Biochemist: The target is the ribonuclease VapC: MTPAATRGLLDTSVFIASESGRPLLADLLPDESVVSAITIGELQAGVLTAADVDVRARRLATLEAVADIEILAVDAHVAAAWAMLRVHLAERGRRINVNDLWIAATALANAVPVVSQDDDFAPLEGAGGLQVIRV

The starting design is a 92-residue minibinder: SAREALKAELKKVYEEKLAAYRQIAKDLYDTFPNADKRVDFLERLYRGEVSPDDEDDDGQTEAEKALFASYALQPFAAFMNVIKAKKAWKAV

Folding the sequences together gives this model.
Amino acid sequence: MTPAATRGLLDTSVFIASESGRPLLADLLPDESVVSAITIGELQAGVLTAADVDVRARRLATLEAVADIEILAVDAHVAAAWAMLRVHLAERGRRINVNDLWIAATALANAVPVVSQDDDFAPLEGAGGLQVIRV
Amino acid sequence: SAREALKAELKKVYEEKLAAYRQIAKDLYDTFPNADKRVDFLERLYRGEVSPDDEDDDGQTEAEKALFASYALQPFAAFMNVIKAKKAWKAV
């Protein structure tokens, strides 16, 4: 039995209730969850594109709900990890969503696993020591 | 000890939040047994692309529109409560 990680970076999929009907594997959740600046950008874009004031208010409340969660920045360390992961994928003829690549790079640069409920990060698992926890 | 009693209380809160989250997930699964439809519904909620007055949603039933309104922030809030409760429990 693998012990739970102390910290982990939440992928967007864990903000959505189960995609596949698979229950949340809560024992695998890290003790502390953090988020990427990329995820904050995705949530903020949702606020800015909301056509209705009630929808906009709901999206703003989502940003408020993450207020106490540490946000990991995209810096030169992350960019270096991004380059390595991009080369790793290219060498294997694989592709991944551009935002997911930045999220994985953020996790790798900060030595934390990606916490996900889907298989989007499977092509990157193990690259540079990157860990993926499926919850 | 007081520390052991606090840790036990925080674990109980975590278990309660987890149970609430799991009920919401079960309700979504029961409402949208097709996984593609369920993912589509949640992505639309996440992006704020659902409005009761939006004519571009003509393919939606009234039940689906009511469900969108009912679940607008519930899955996010329930999940964030689990995360916060786990952190509090594990910090002790």
């Amino acid at each position: 039995m693998t012990p739970a990680a102390t910290r982990g970076l939440l992928d967007t999929s864990v903000f959505i209730a189960s995609e596949s009907g698979r229950p949340l594997l809560a024992d695998l959740l890290p003790d502390e969850s953090v988020v990427s600046a990329i995820t904050i950008g995705e949530l903020q874009a949702g606020v800015l594109t909301a056509a209705d004031v009630d929808v906009r208010a709901r999206r703003l409340a989502t940003l408020e709900a993450v207020a106490d969660i540490e946000i990991l920045a995209v810096d030169a360390h992350v960019a270096a990890a991004w380059a390595m992961l991009r080369v790793h994928l290219a060498e294997r003829g694989r592709r991944i969503n551009v935002n997911d690549l930045w999220i994985a790079a953020t996790a790798l640069a900060n030595a934390v696993p990606v916490v996900s409920q889907d298989d989007d990060f499977a092509p990157l698992e193990g690259a540079g020591g990157l860990q993926v926890i499926r919850v | 000890s007081a520390r052991e009693a606090l840790k036990a209380e925080l674990k109980k809160v975590y278990e309660e939040k987890l149970a609430a989250y799991r009920q919401i997930a079960k309700d979504l699964y029961d409402t949208f047994p097709n996984a593609d439809k369920r993912v589509d519904f949640l992505e639309r909620l996440y992006r704020g692309e659902v409005s009761p007055d939006d004519e571009d949603d003509d393919g939606q039933t009234e039940a689906e529109k009511a469900l969108f309104a009912s679940y607008a922030l519930q899955p996010f809030a329930a999940f964030m409560n689990v995360i916060k409760a786990k952190k509090a429990w594990k910090a002790v």

Where do they meet?

Structural biologist: Three binder helices cover a site that includes the target's helical V14 and F15, its G21–L24 loop, the stretch from A26 to S33, and the helix bearing R59, T62 and A65. Every structure and outcome here is computed, with nothing measured.

Biochemist: Is the L73→Y variant, changed in helix 3, a stronger binder?

Structural biologist: No, it is predicted to bind about as well, so the start remains the working design. Leucine grazes target T62, and tyrosine only grazes target R58. Binder F68 also meets that arginine, without evident benefit.

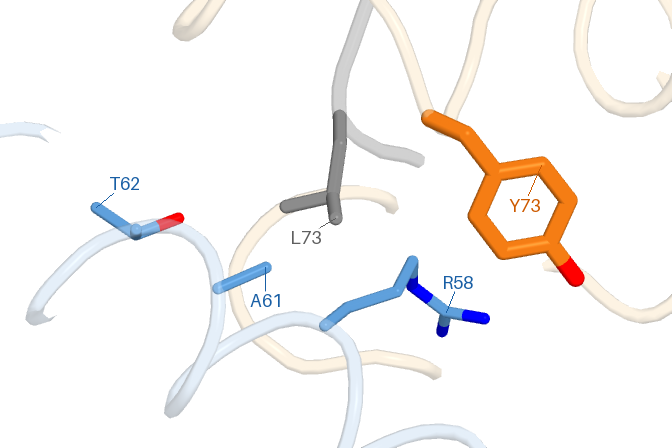
L73→Y near target R58, A61 and T62, with the old side chain gray, the new one orange and target residues blue. These views use one predicted model apiece and draw its polar contacts as dashes; the text goes by what most predictions agree on, which may be fewer bonds.

Biochemist: How does L42→Y, in helix 2, change binding?

Structural biologist: It boosts predicted binding and gives us a new working design. Leucine hardly reaches target I16, whereas the larger ring rests against it. The binder also shifts, its R22 trading a backbone hydrogen bond to target L24 for a salt bridge with target D27, so the benefit may be partly indirect.

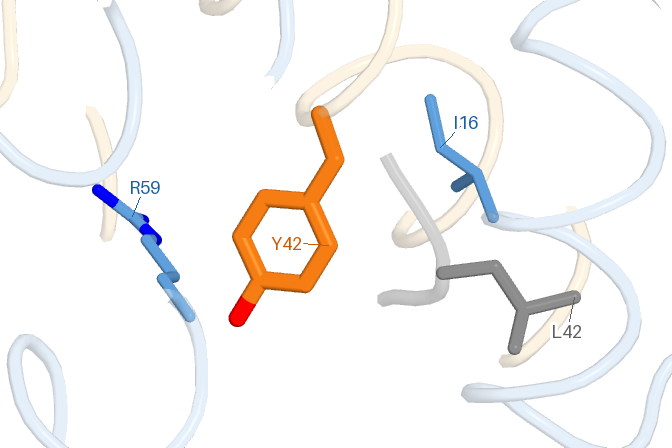
L42→Y near target I16 and R59, with the old binder laid onto the new pose.

Biochemist: Evaluate Y46→F in helix 2 with F79→R in helix 3: better, worse or equivalent?

Structural biologist: A far worse binder, by prediction. Y46 lay against target I16, L43 and their neighbors, and F79 against a largely hydrophobic patch including target V14, L24 and L29. Burying a charge there is probably costly, but this design cannot be placed reliably, so its contacts are unknown.

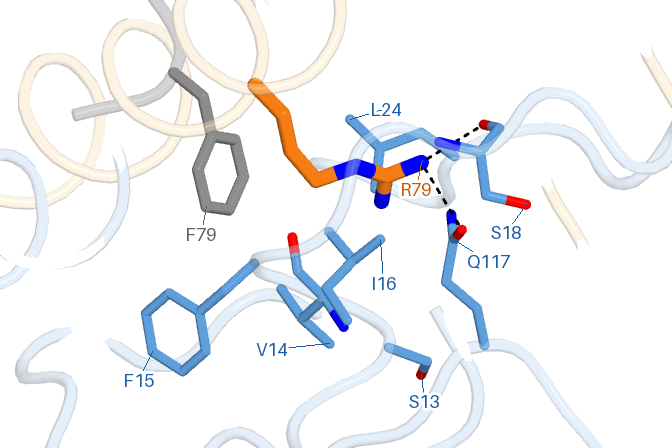
F79→R with target V14, F15, S18 and L24.

Biochemist: Would E43→D in helix 2 with K86→G in helix 3 improve, impair or maintain binding?

Structural biologist: It is expected to impair it. E43 sits near the like-charged target D118, and aspartate is near target D120 too. Glycine gives up the lysine's hydrogen bond to the target L29 backbone and its packing against target P30 and D31. Either swap could be responsible.

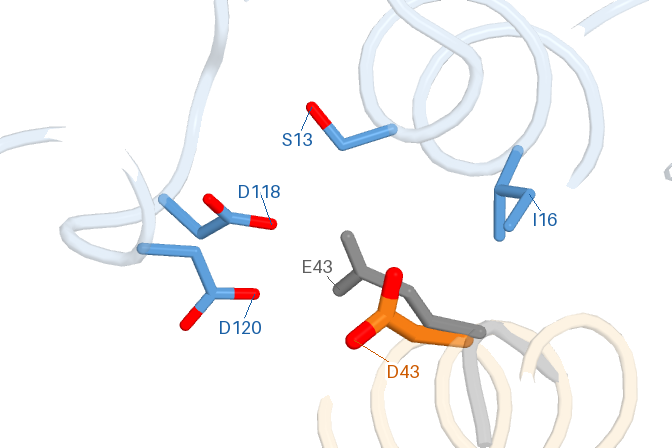
E43→D with target S13, I16, D118 and D120.

Biochemist: Do A25→L in helix 1 and Y46→W in helix 2 make a stronger binder?

Structural biologist: Yes, far stronger in the prediction, and both enter the working design. Alanine touched target G21, while leucine reaches target P23, a good nonpolar partner. Tryptophan keeps the tyrosine's contacts with target I16, L43 and G46, and adds target R59 and a hydrogen bond to target E19. This design alone cannot divide the credit.

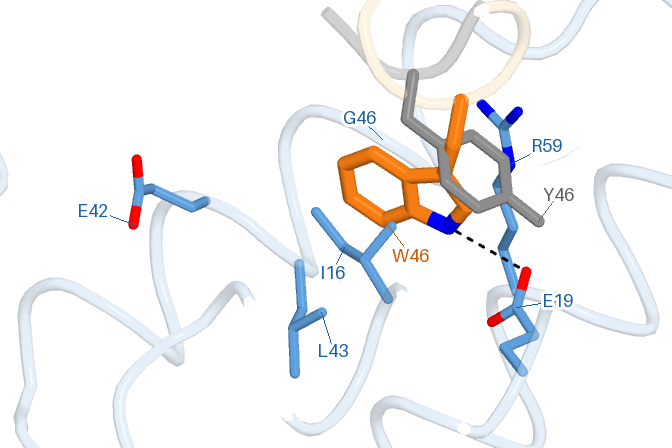
Y46→W among target I16, E19, L43, G46 and R59, with the old binder laid onto the new pose.

Biochemist: What do E43→D in helix 2, plus A72→L and F79→I in helix 3, do to binding?

Structural biologist: They sharply erode modelled binding. E43 now forms a salt bridge with target R22, which the shorter aspartate loses. A72 skimmed target E19, and leucine finds no lasting partner. F79 spanned target V14, S18, L24, A26 and L29, of which isoleucine retains only L24.

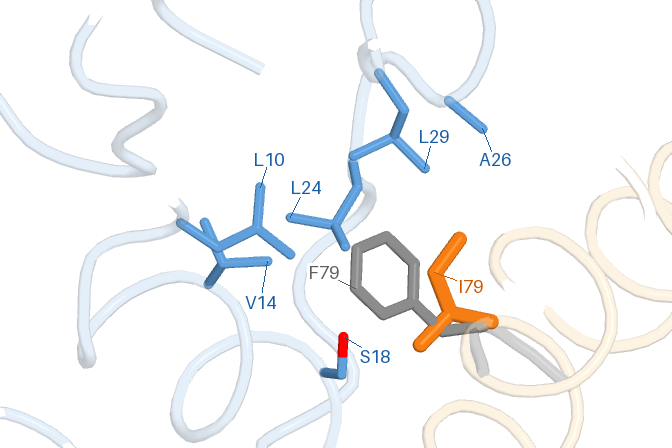
F79→I with target V14, S18, L24, A26 and L29.

Biochemist: Is going back with Y42→L better, worse or equivalent?

Structural biologist: Far worse, as computed. Tyrosine now rests on target S20, while leucine meets target A17 in a shifted pose. Binder Y21 loses its hold on target L24 and A26, suggesting that position 42 affects how helix 1 sits.

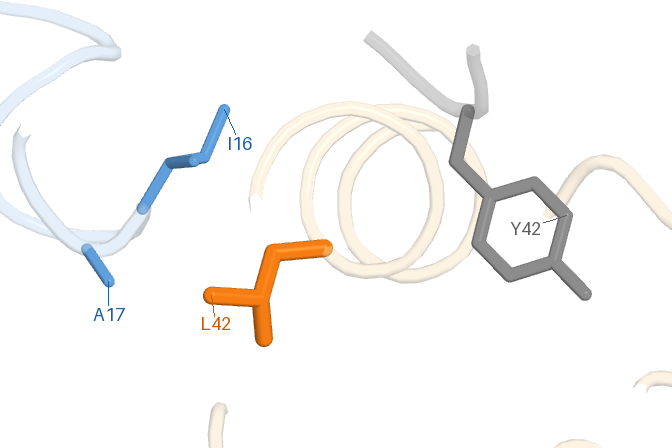
Y42→L near target I16 and A17, with the old binder laid onto the new pose.

Biochemist: Estimate the effect of E43→N and W46→D in helix 2, with F79→L in helix 3.

Structural biologist: They greatly impair predicted binding. Asparagine hydrogen-bonds to target S20 but loses the salt bridge to target R22. Aspartate pairs with target R59, yet sacrifices the tryptophan's packing and approaches the negative target E19. Leucine keeps only target L24 from the phenylalanine's patch.

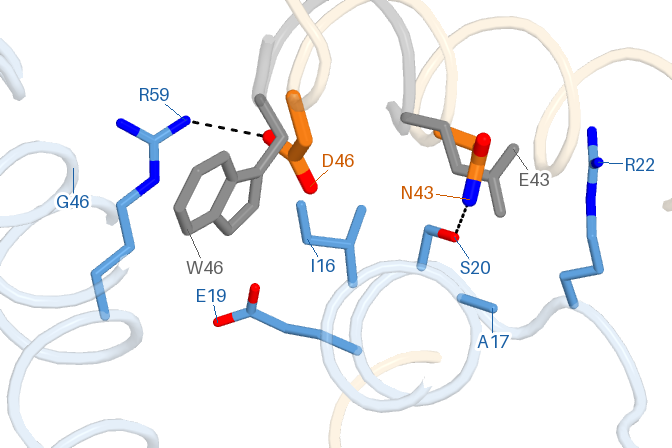
W46→D and E43→N with target I16, E19, S20, R22 and R59.

Biochemist: Is a design with E43→H, F79→L and K86→L, across helices 2 and 3, stronger?

Structural biologist: No, it is predicted to be much weaker. The pose moves, and histidine lies against target I16 without the salt bridge to target R22. L79 holds only target V14. L86 touches target L29 and D31, but the lysine's hydrogen bond is gone.

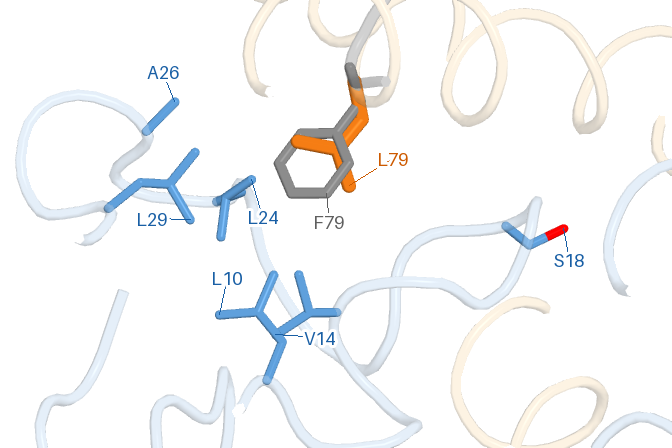
F79→L with target V14, S18, L24, A26 and L29.

Biochemist: How do Y21→V, L25→V and Y29→M, all in helix 1, change binding?

Structural biologist: They erode it severely in the model. The tyrosines hydrogen-bonded to the target backbone at L24 and G21, and neither replacement side chain can do that. In the altered pose, V21 has no stable partner, V25 leaves target P23 for A17, and M29 simply rests on target G21.

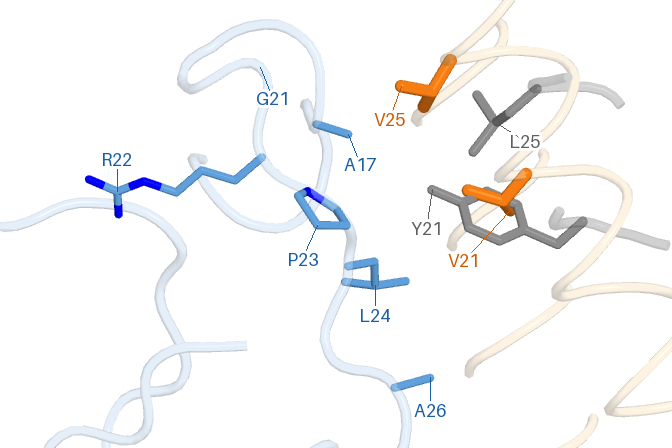
Y21→V and L25→V with target A17, G21, P23, L24 and A26.

Biochemist: Evaluate I83→L in helix 3.

Structural biologist: A worse binder, by prediction. Leucine actually packs against target L10 and L29, which isoleucine only brushes. However, binder L18 and F79 both lose target A26, so a closer local fit may come at its neighbors' expense.

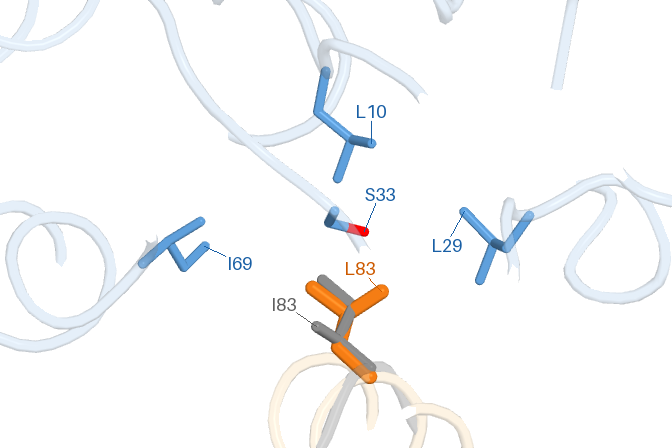
I83→L with target L10, L29, S33 and I69.

Biochemist: Would W46→Y, in helix 2, improve, impair or maintain binding?

Structural biologist: It is expected to maintain it, and the working design keeps W46. Tyrosine still covers target I16 and R59, and packs against target E19 in place of the hydrogen bond. Since either ring serves, A25→L probably supplied most of the earlier joint gain.

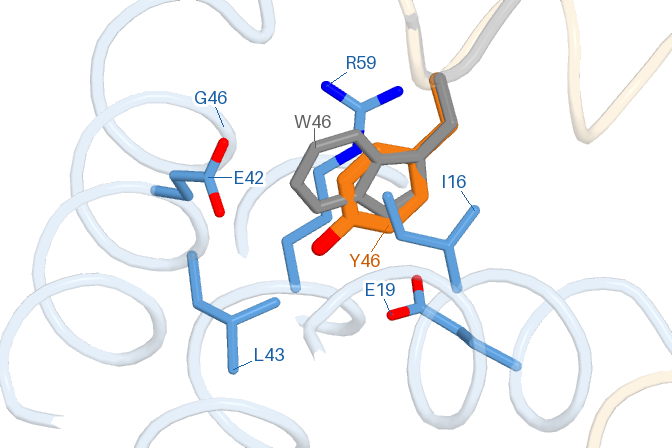
W46→Y among target I16, E19, L43, G46 and R59.

Biochemist: Do Y14→K, L45→I and K86→R, one in each helix, strengthen binding?

Structural biologist: No, computed binding is far weaker. Position 14 loses a glancing contact with target A26 and D27, and position 45 stays marginal to target R59. Arginine keeps the hydrogen bond to target L29, adding another to target P30 and a salt bridge with target D31. Binder Y29 loses its bond to target G21, but the contacts don't explain so large a drop.

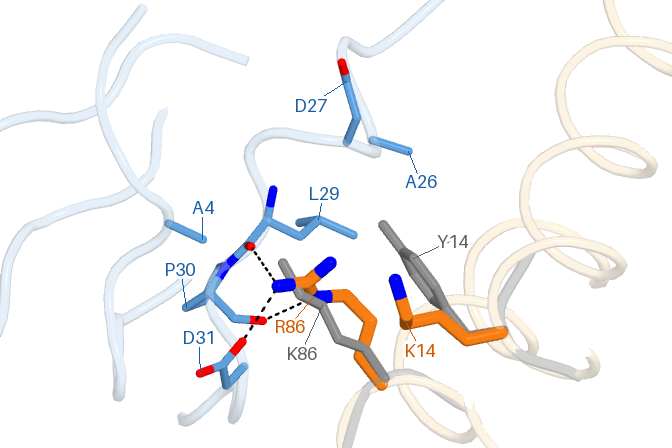
K86→R and Y14→K with target A26, D27, L29, P30 and D31.

Biochemist: What happens with Y42→L in helix 2 and L73→D in helix 3?

Structural biologist: Predicted binding erodes steeply. Either residue at 42 touches target S20, but L73 leaned on target R58 and aspartate finds no steady partner. Binder V39 also comes away from target S20, G21 and R22.

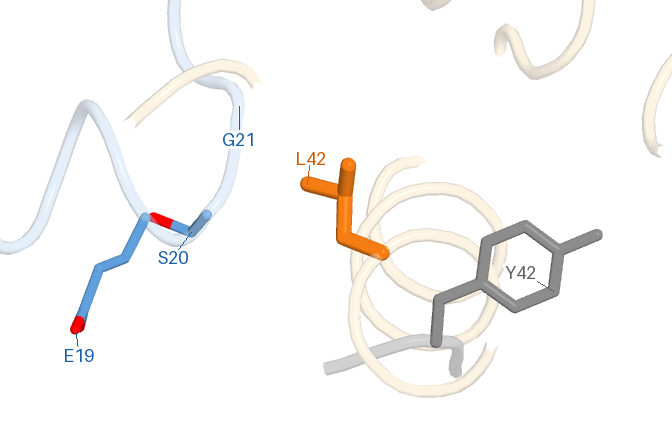
Y42→L near target E19, S20 and G21, with the old binder laid onto the new pose.

Biochemist: Is W46→E in helix 2 with F79→V in helix 3 better, worse or equivalent?

Structural biologist: Far worse in the prediction. Glutamate loses the ring's packing on target I16 and L43, and only skims target R59 and nearby residues. Valine keeps target S18 and L24 but misses the rest of the patch. Both are plausibly poor substitutes for a broad aromatic face.

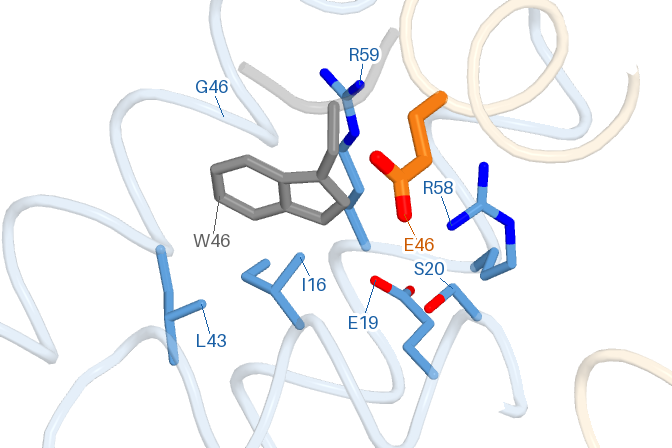
W46→E with target I16, E19, L43, R58 and R59.

Biochemist: Estimate the effect of Y42→L in helix 2, with L73→D and P75→G in helix 3.

Structural biologist: They improve predicted binding, and all three join the working design. L42 keeps target S20, and D73 replaces packing on target R58 with a salt bridge. Proline pressed on target G21, whereas glycine just grazes target S18. The other two swaps fared badly without P75→G, so it makes the difference in this setting. Removing a rigid proline may let helix 3 settle where the charges can pair.

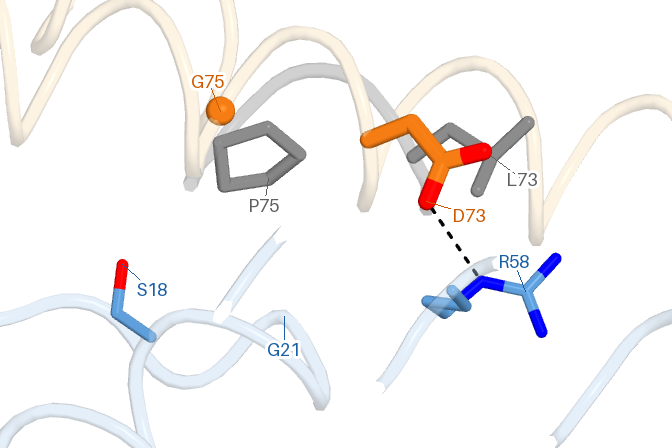
L73→D and P75→G with target S18, G21 and R58.

Biochemist: Is the variant with A72→Y and F76→R, both in helix 3, stronger?

Structural biologist: No, it is modelled as a much weaker binder. A72 lay lightly along target S18–G21, while tyrosine meets target R58, whose salt bridge with binder D73 disappears. F76 covered target S18, E19, T62 and A65, but arginine packs only against target A61 and T62.

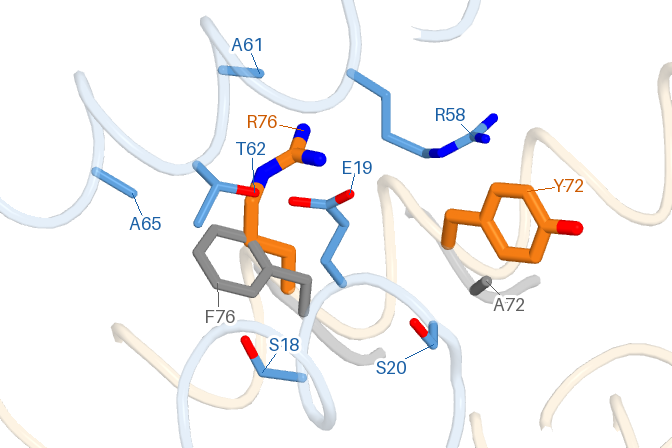
F76→R and A72→Y with target S18, E19, R58, A61, T62 and A65.

Biochemist: How do the binder swaps R22→M, E43→D and F79→M, one per helix, change binding?

Structural biologist: They erode predicted binding heavily. M22 loses the salt bridge to target D27, and D43 loses the one to target R22. The binder shifts, with M79 touching target V14 and F15 but missing target L24, A26 and L29.

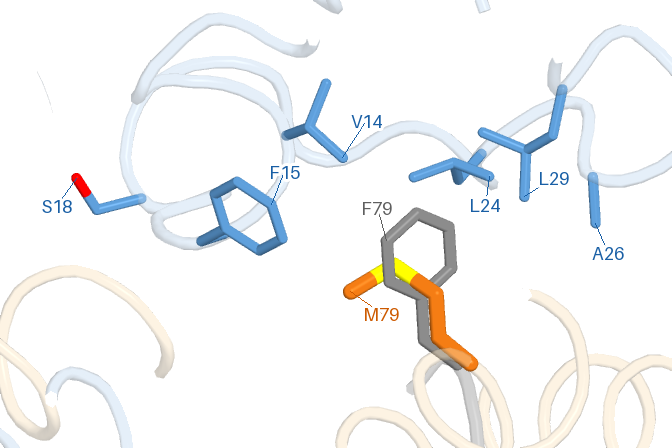
F79→M with target V14, F15, S18, L24, A26 and L29.

Biochemist: Evaluate L25→M in helix 1 with V39→A in helix 2.

Structural biologist: A far worse binder, as computed. Methionine meets target G21 where leucine met target P23, and alanine loses the valine's contacts with target S20, G21 and R22. Binder D40 also loses its salt bridge to target R22, so the grip on this loop seems to loosen.

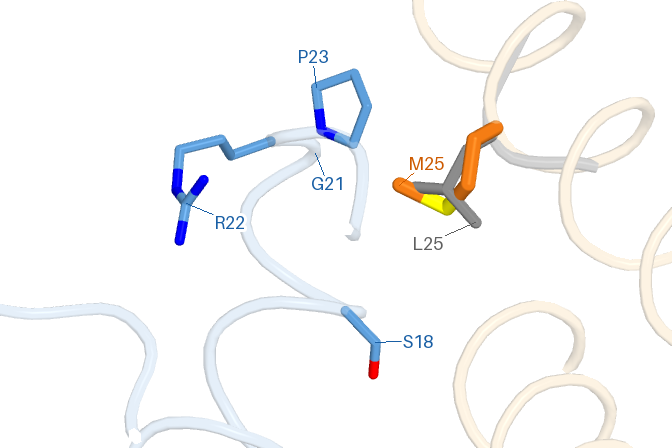
L25→M with target S18, G21, R22 and P23.

Biochemist: Which design comes out best overall?

Structural biologist: The one carrying A25→L, Y46→W, L73→D and P75→G, with position 42 back at leucine. It is predicted to bind far better than the start, and its interface is modelled with confidence.

Its sequence is: SAREALKAELKKVYEEKLAAYRQILKDLYDTFPNADKRVDFLERLWRGEVSPDDEDDDGQTEAEKALFASYADQGFAAFMNVIKAKKAWKAV

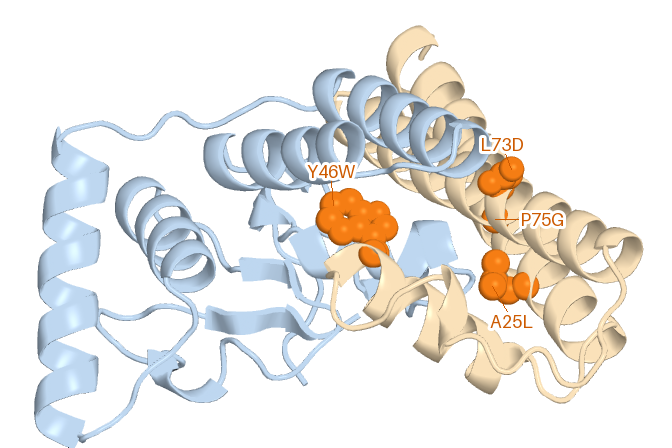
The final complex, with the target pale blue, the binder pale orange and side chains that differ from the start as orange spheres.

Biochemist: So what does this target want from a binder?

Structural biologist: The predictions favor holding the target's G21–L24 loop with two helices. Helix 1 supplies L25 and Y29 against target P23, and Y21 to hydrogen-bond with the backbone. Helix 2 supplies V39 for packing, and acidic D40 and E43 to pair with target R22.

They also favor aromatic side chains on the broad patches: tryptophan or tyrosine at 46 between target I16 and R59, F76 against target T62 and A65, and F79 across target V14, L24 and L29. Around these, binder R22 pairs with target D27, binder K86 bonds to the target L29 backbone, and binder K87 pairs with target E32. Context matters at 42 and 73: tyrosine is preferred at 42 while P75 remains, and L42 with D73 is favored once glycine occupies 75.

The predictions argue against smaller or charged replacements for those aromatics, against shortening E43, and against replacing K86, though that evidence comes from combined swaps. Even the mild I83→L is disfavored, so an added contact is worth having only if the rest of the interface stays seated.